This site on a sulfurtransferase from Oceanospirillaceae poses a mixed chemical problem. Its helices present two phenylalanines and some aliphatic side chains among acidic residues, an arginine and a histidine, with the N-terminal loop alongside. A binder has to cover the greasy surface without burying unpaired charges.

Target sequence: MTSIKTIQCEDVPALLAQHDTLILDCRDLGDYRNGHMDGAMHSHDDLVEGLIRRGDKSRTMLIYCYSDHRSEHLTEFFTGFGFGSVYNLAGGYNRWQQQGQESGHG

Starting minibinder, 94 residues: ENFIERKDLESFLKNLAKLNEENYKILKKMLEKEGLSTSELLKSYLKRQKMISEMAKKPKVSLSTLMKFHNKIMDQIRKDEREVMKLVEEAEKQ

All the structures and binding effects described here are computed predictions, and none has been measured. Each trial modifies the working design, meaning the best one so far, and substituted positions always belong to the binder.

Trial 1 changes L to V at position 63 and L to F at position 66, both in helix 3. L63 lies against target V48, E49 and F77, and L66 against target F77 and F81. The pair is predicted to be deleterious. No reliable pose emerges, but shortening one side chain while enlarging the other may spoil the fit around F77.

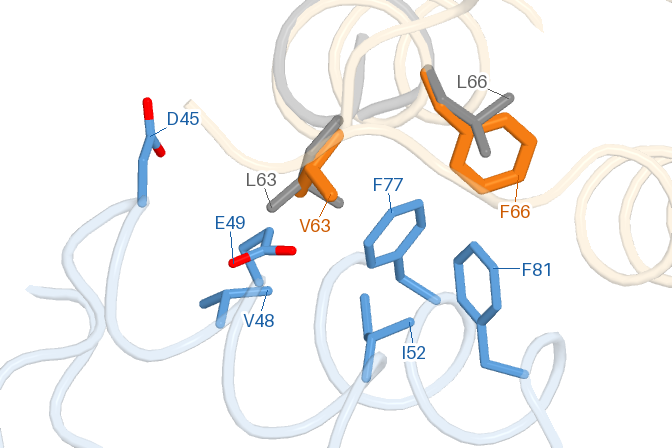
L to V at 63 and L to F at 66, overlaid on the earlier pose near target F77 and F81, with old side chains gray, new ones orange and target residues blue. Only one of the repeated predictions is pictured each time, with dashes for its possible hydrogen bonds; only those that persist from model to model count as bonds in the text.

Trial 2 substitutes D to E at position 8 and F to R at position 12, in helix 1. Both original residues touch target F81, and F12 also meets target F77 and G80. Binding is predicted to weaken. The binder's placement becomes uncertain, plausibly because arginine brings a charge onto an aromatic patch.

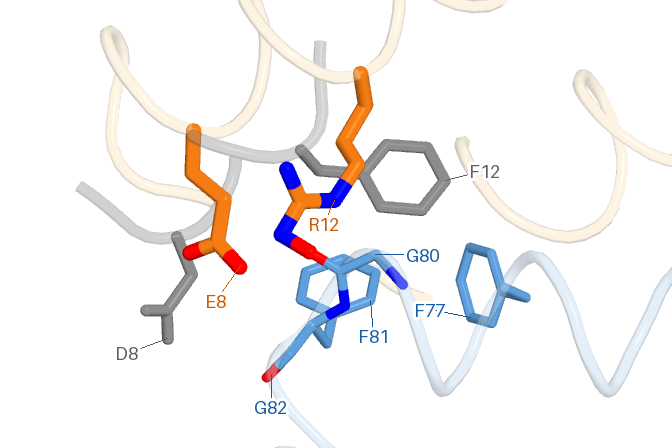
D to E at 8 and F to R at 12, beside target F77, G80 and F81.

In trial 3, I to R at position 26 accompanies L to Y at position 66. I26, in helix 1, contacts target M1, while L66 contacts both target phenylalanines. This is predicted to be deleterious, and leaves no dependable pose. Tyrosine's bulk and hydroxyl might be hard to accommodate there.

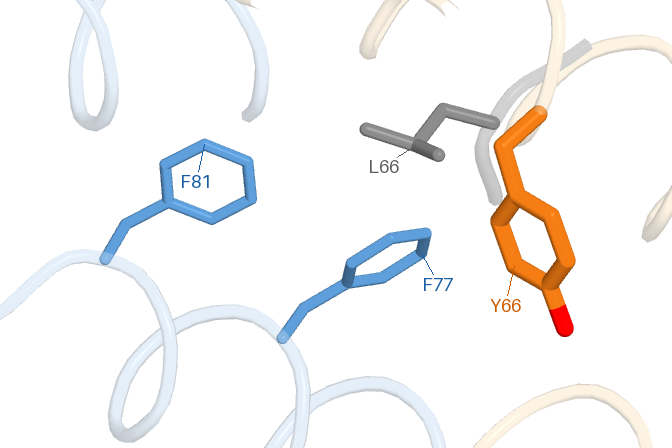
L to Y at 66, with target F77 and F81.

Trial 4 makes two helix 3 substitutions, M to Q at position 67 and H to N at position 70. M67 rests on target F77, and H70 on target H73, E76 and F77. Together they are predicted to weaken binding. The new contacts cannot be trusted, though asparagine would probably cover less surface than the histidine ring.

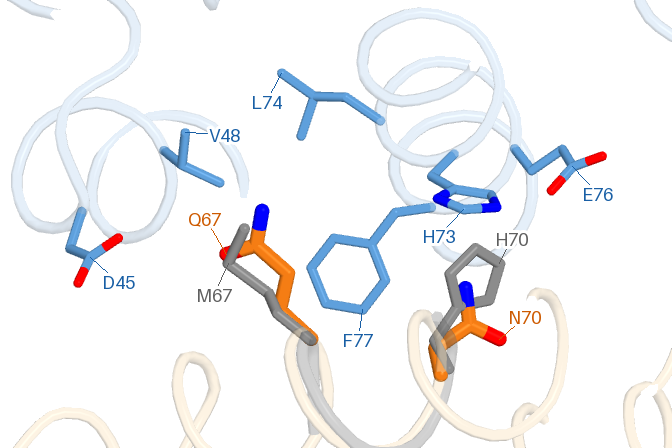
M to Q at 67 and H to N at 70, near target H73, E76 and F77.

Trial 5 changes F to I at position 12 and H to Y at position 70, replacing two rings that touch target F77. The predicted effect is deleterious, with no well-defined complex. Both replacements offer nonpolar surface, so shape may matter as well as greasiness.

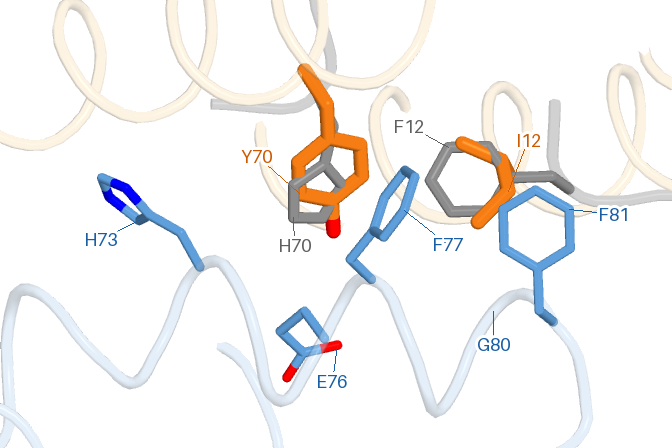
F to I at 12 and H to Y at 70, around target H73, F77 and F81.

Trial 6 pairs H to I at position 70 with E to L at position 81. H70 lies across target H73, E76 and F77, and binder E81, further along helix 3, hydrogen bonds to the backbone of target T2. Binding is predicted to weaken, and the pose is unresolved. Losing two side chains capable of hydrogen bonding could contribute.

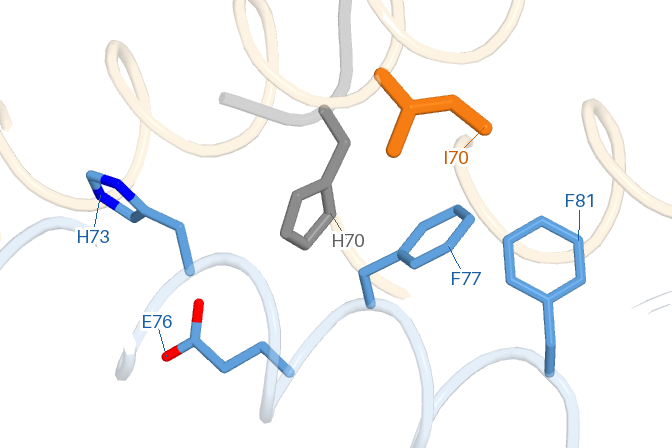
H to I at 70, with target H73, E76 and F77.

Trial 7 introduces F to H at position 12 and T to S at position 65. F12 covers target F77, G80 and F81, whereas T65 in helix 3 has no consistent partner. The combination is predicted to be deleterious. There is no credible pose to inspect, but histidine may be too small and polar for this patch.

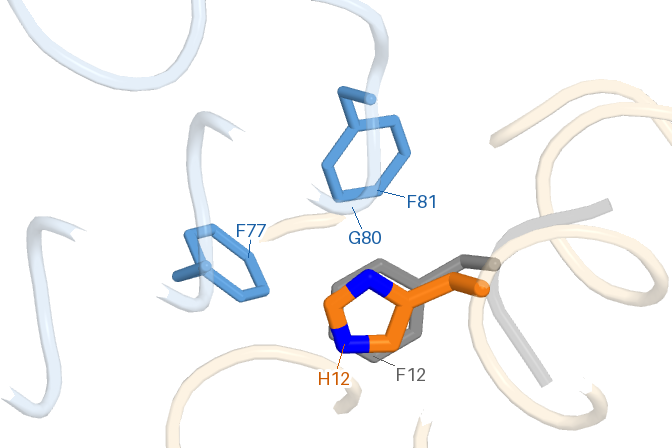
F to H at 12, beside target F77, G80 and F81.

Trial 8 combines F to Y at position 3 with L to N at position 63. F3, in the binder's N-terminal loop, hydrogen bonds through its backbone to target R53, and L63 meets target V48, E49 and F77. These substitutions are predicted to weaken binding. Placement is again uncertain, perhaps because an amide suits V48 and F77 poorly. The working design is still the starting sequence.

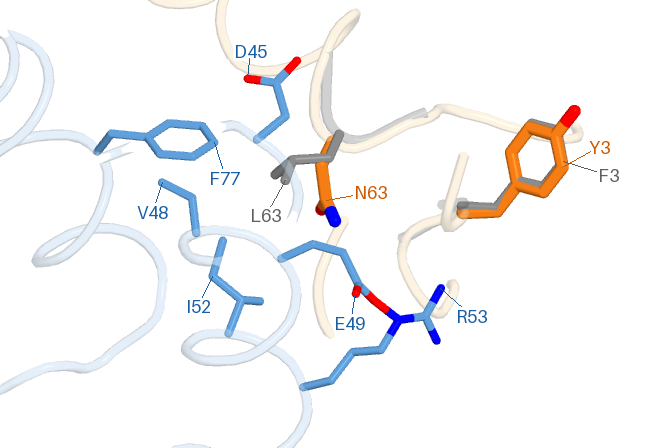
F to Y at 3 and L to N at 63, overlaid on the earlier pose near target V48, R53 and F77.

Trial 9 changes N to R at position 2 and L to E at position 19. Loop residue N2 hydrogen bonds to target D46 and touches target E49, while L19 in helix 1 contacts target T2. The result is predicted to be neutral and is not kept. R2 retains only the E49 contact, E19 just grazes T2, and binder D8 leaves target F81. Arginine's attraction to the nearby acids might offset these losses.

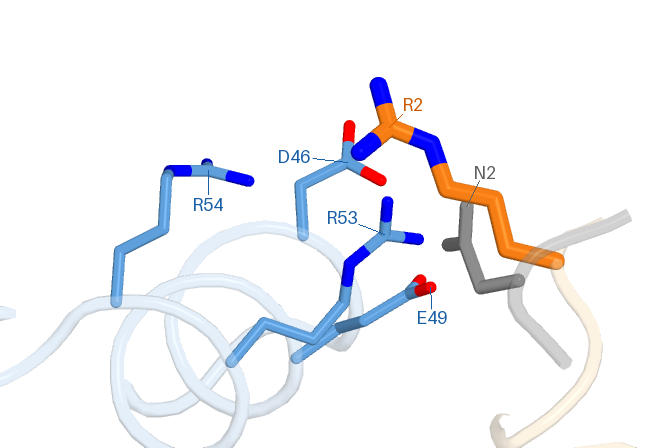
N to R at 2, with target D46, E49 and R53.

Trial 10 joins N to H at position 2 with M to Q at position 67. N2 engages target D46 and E49, and M67 leans on target F77. This is predicted to be strongly beneficial and becomes the working design. H2 keeps the D46 hydrogen bond and lies against target D45, D46 and E49, while Q67 still touches F77. Binder E5, L63 and M85 gain packing against target R53, D45 and M1, respectively. The whole interface may seat better, though neither substitution can be credited alone. Q67 also appears in trial 4, so its companion seems to matter.

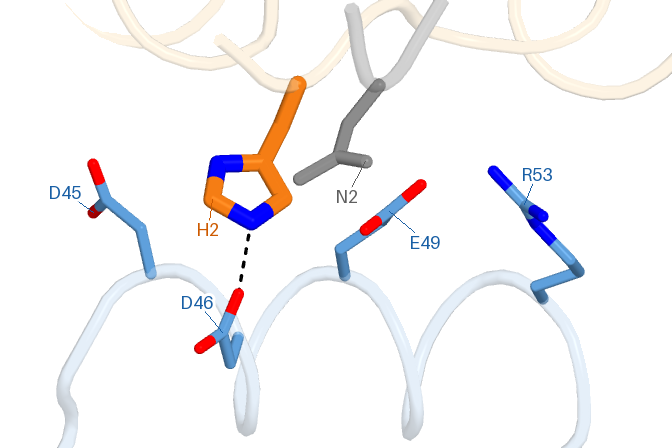
N to H at 2, near target D45, D46 and E49.

Trial 11 makes L to K at position 63 and M to V at position 74. L63 now contacts target D45, V48 and F77, and M74, also in helix 3, touches target T2. Binding is predicted to weaken. The binder adopts a different pose, with K63 lacking a stable partner and V74 only brushing target E76. As with valine and asparagine, lysine may fail to reproduce leucine's nonpolar fit at 63.

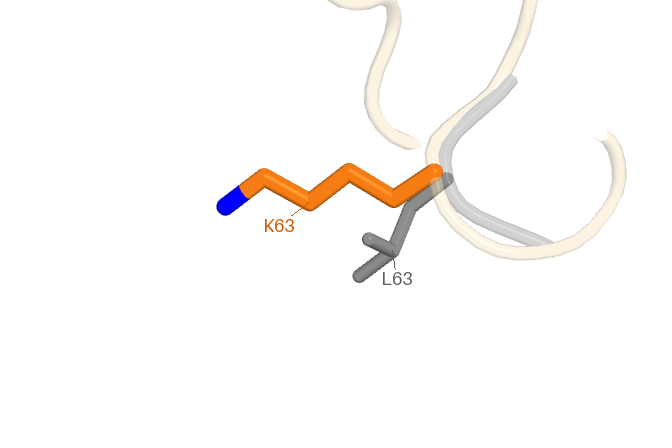
L to K at 63, with the old binder overlaid on the new pose and no target residue near enough to draw.

Trial 12 changes H to N at position 2 and F to I at position 3. H2 sits against target D45, D46 and E49, while F3 only skims target E49 and R53. The pair is predicted to strengthen binding, and both are carried forward. N2 hydrogen bonds to E49 as well as D46, which may explain the gain. I3 makes the same faint contacts as F3, leaving its share unclear.

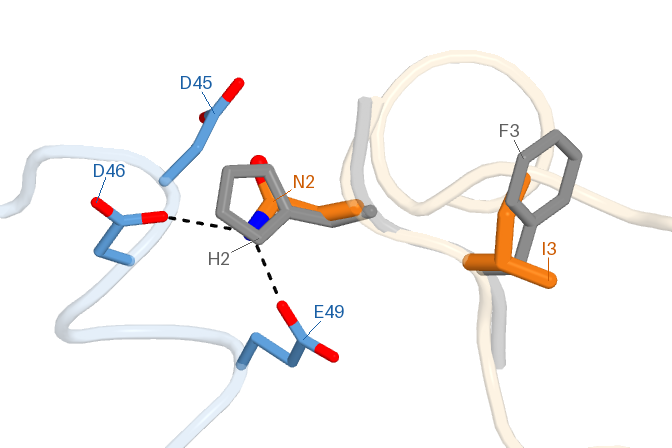
H to N at 2 and F to I at 3, beside target D45, D46 and E49.

Trial 13 substitutes L to Q at position 19 and Q to R at position 67, where the old residues touch target T2 and F77, respectively. The predicted effect is neutral, so the working design stays. R67 still reaches F77, but Q19 has no lasting contact, and binder E5 and D8 lose packing against target R53 and I52. Together with trial 9, this suggests that position 19 is tolerant.

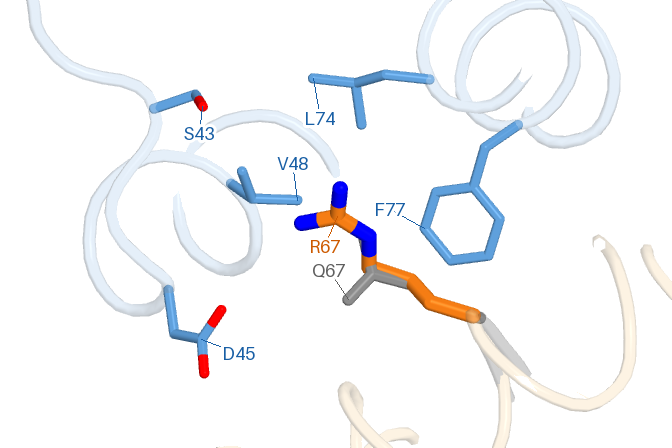
Q to R at 67, among target D45, V48 and F77.

Trial 14 couples I to E at position 3 with E to V at position 81. I3 lightly touches target E49 and R53, while binder E81 contacts target M1 and hydrogen bonds to target T2, including its backbone. This is predicted to be strongly deleterious, with no trustworthy pose. Valine's side chain cannot make those bonds, and E3 may be repelled by E49.

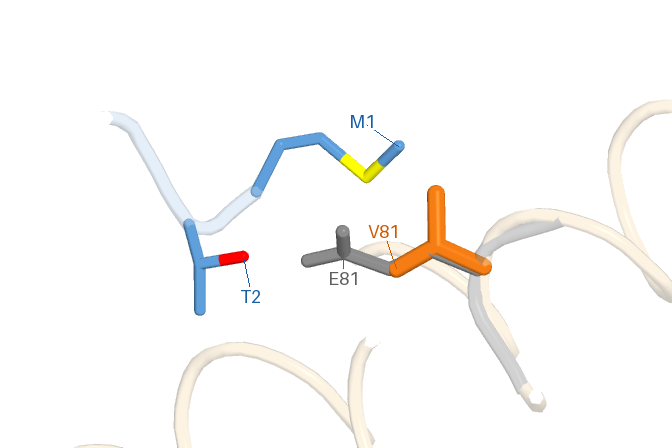
E to V at 81, overlaid on the earlier pose beside target M1 and T2.

In trial 15, N to H at position 2 comes with Q to R at position 67. N2 hydrogen bonds to target D46 and E49, and Q67 rests on target F77. Binding is predicted to weaken. R67 gains a salt bridge to target D45, but H2 lacks the E49 hydrogen bond and binder D8 loses target I52. Since R67 is part of a neutral pair in trial 13, histidine is the likelier cause, in keeping with trial 12.

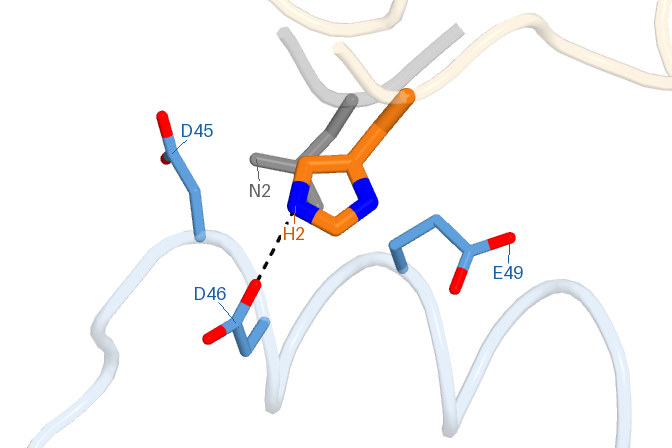
N to H at 2, with target D45, D46 and E49.

Trial 16 changes S to L at position 11 and I to E at position 26, both in helix 1. S11 has no regular partner, and I26 touches target M1. The substitutions are predicted to be beneficial and enter the working design. L11 now reaches target F81, and E26 keeps the M1 contact. Extra nonpolar cover for F81 is a plausible reason, although L11 is not tested alone.

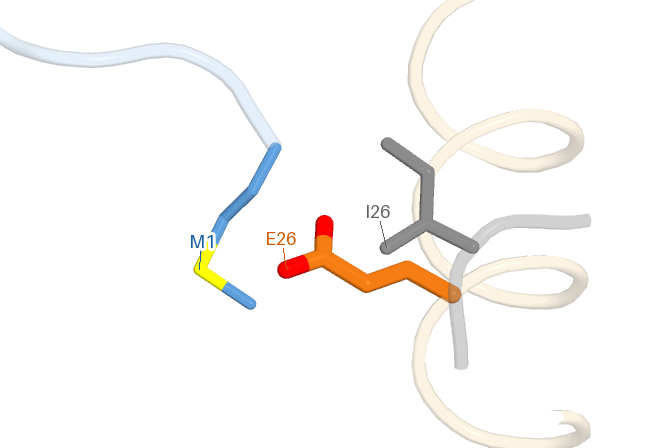
I to E at 26, next to target M1.

Trial 17 makes N to S at position 2 and E to I at position 26. N2 touches target D45 and bonds to target D46 and E49, while E26 contacts target M1. This is predicted to weaken binding greatly. S2 holds on to E49 alone, and I26 scarcely reaches M1. Serine may be too short to span the acidic cluster, and the reversal at 26 could add to the loss.

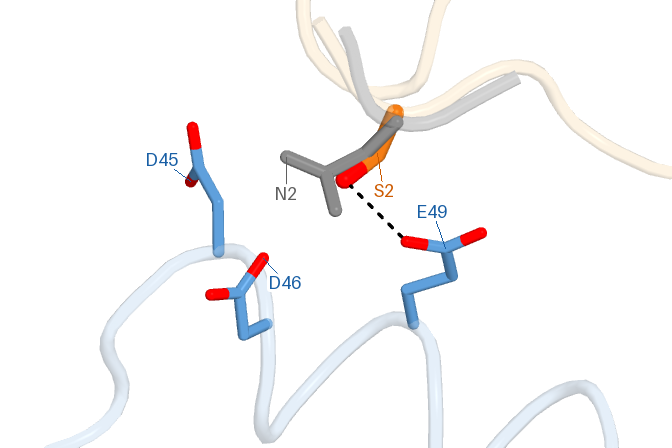
N to S at 2, beside target D45, D46 and E49.

Trial 18 combines N to T at position 15 with R to E at position 78. N15 in helix 1 hydrogen bonds to the backbone of target G80, and R78 in helix 3 forms a salt bridge with target E76. The predicted effect is severely deleterious, and the binder cannot be placed reliably. E78 would probably repel E76, and threonine may not reach G80.

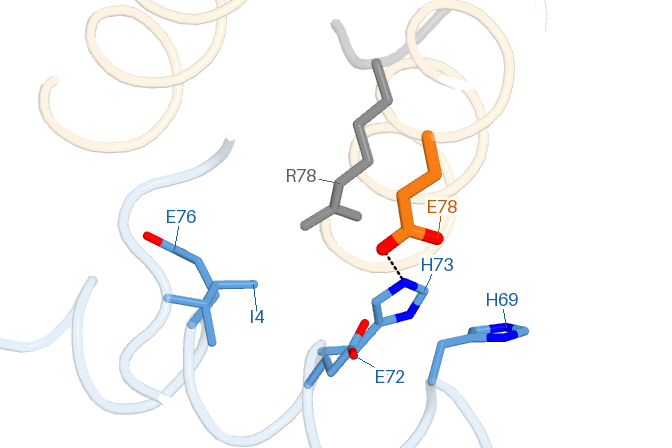
R to E at 78, near target E72, H73 and E76.

Trial 19 changes N to S at position 2 and E to K at position 5. N2 spans target D45, D46 and E49, and loop residue E5 forms a salt bridge with target R53. Binding is predicted to weaken sharply. S2 again keeps only E49, and K5 has no persistent contact, probably because R53 repels it. Contacts shift elsewhere too, including a new hydrogen bond from binder D75 to target H73, which apparently cannot compensate.

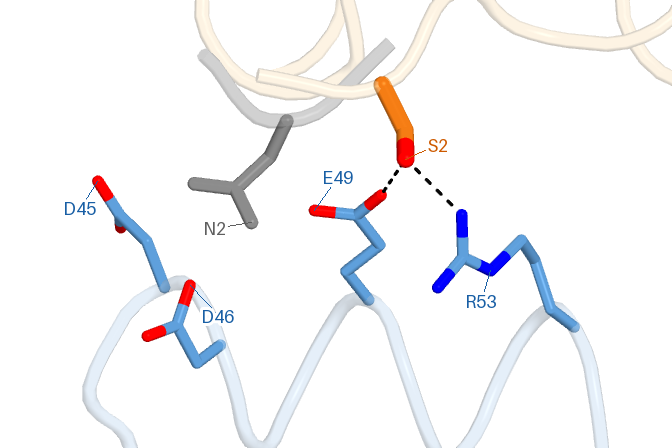
N to S at 2, with target D45, D46, E49 and R53.

The best design overall comes from trial 16 and is predicted to bind far better than the start. It carries F to I at position 3, S to L at position 11, I to E at position 26 and M to Q at position 67, and its interface is modelled with confidence.

Final sequence: ENIIERKDLELFLKNLAKLNEENYKELKKMLEKEGLSTSELLKSYLKRQKMISEMAKKPKVSLSTLQKFHNKIMDQIRKDEREVMKLVEEAEKQ

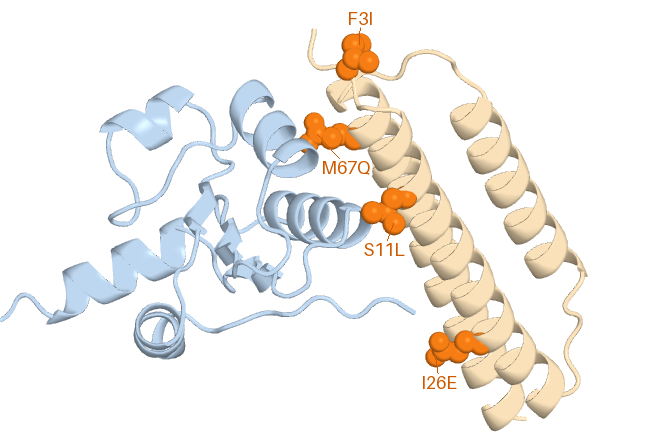
The final complex, with the target pale blue, the binder pale orange and side chains that differ from the start as orange spheres.

Because every trial changes two residues, preferences at single positions remain inferences. The predictions favor a closely fitted cover over target F77 and F81, made from binder F12, leucines at 11, 63 and 66, and H70, with glutamine suitable at 67. Around it they favor matched polar groups: binder N2 for target D46 and E49, binder E5 for target R53, binder N15 for the target G80 backbone, binder R78 for target E76, and glutamates at 26 and 81 beside the target's N-terminus. Position 19 appears forgiving. They disfavor resizing or adding polarity to 12, 63 and 66, replacing H70, shortening position 2 to serine, putting an aliphatic residue at 81, and reversing the charge at 5 or 78.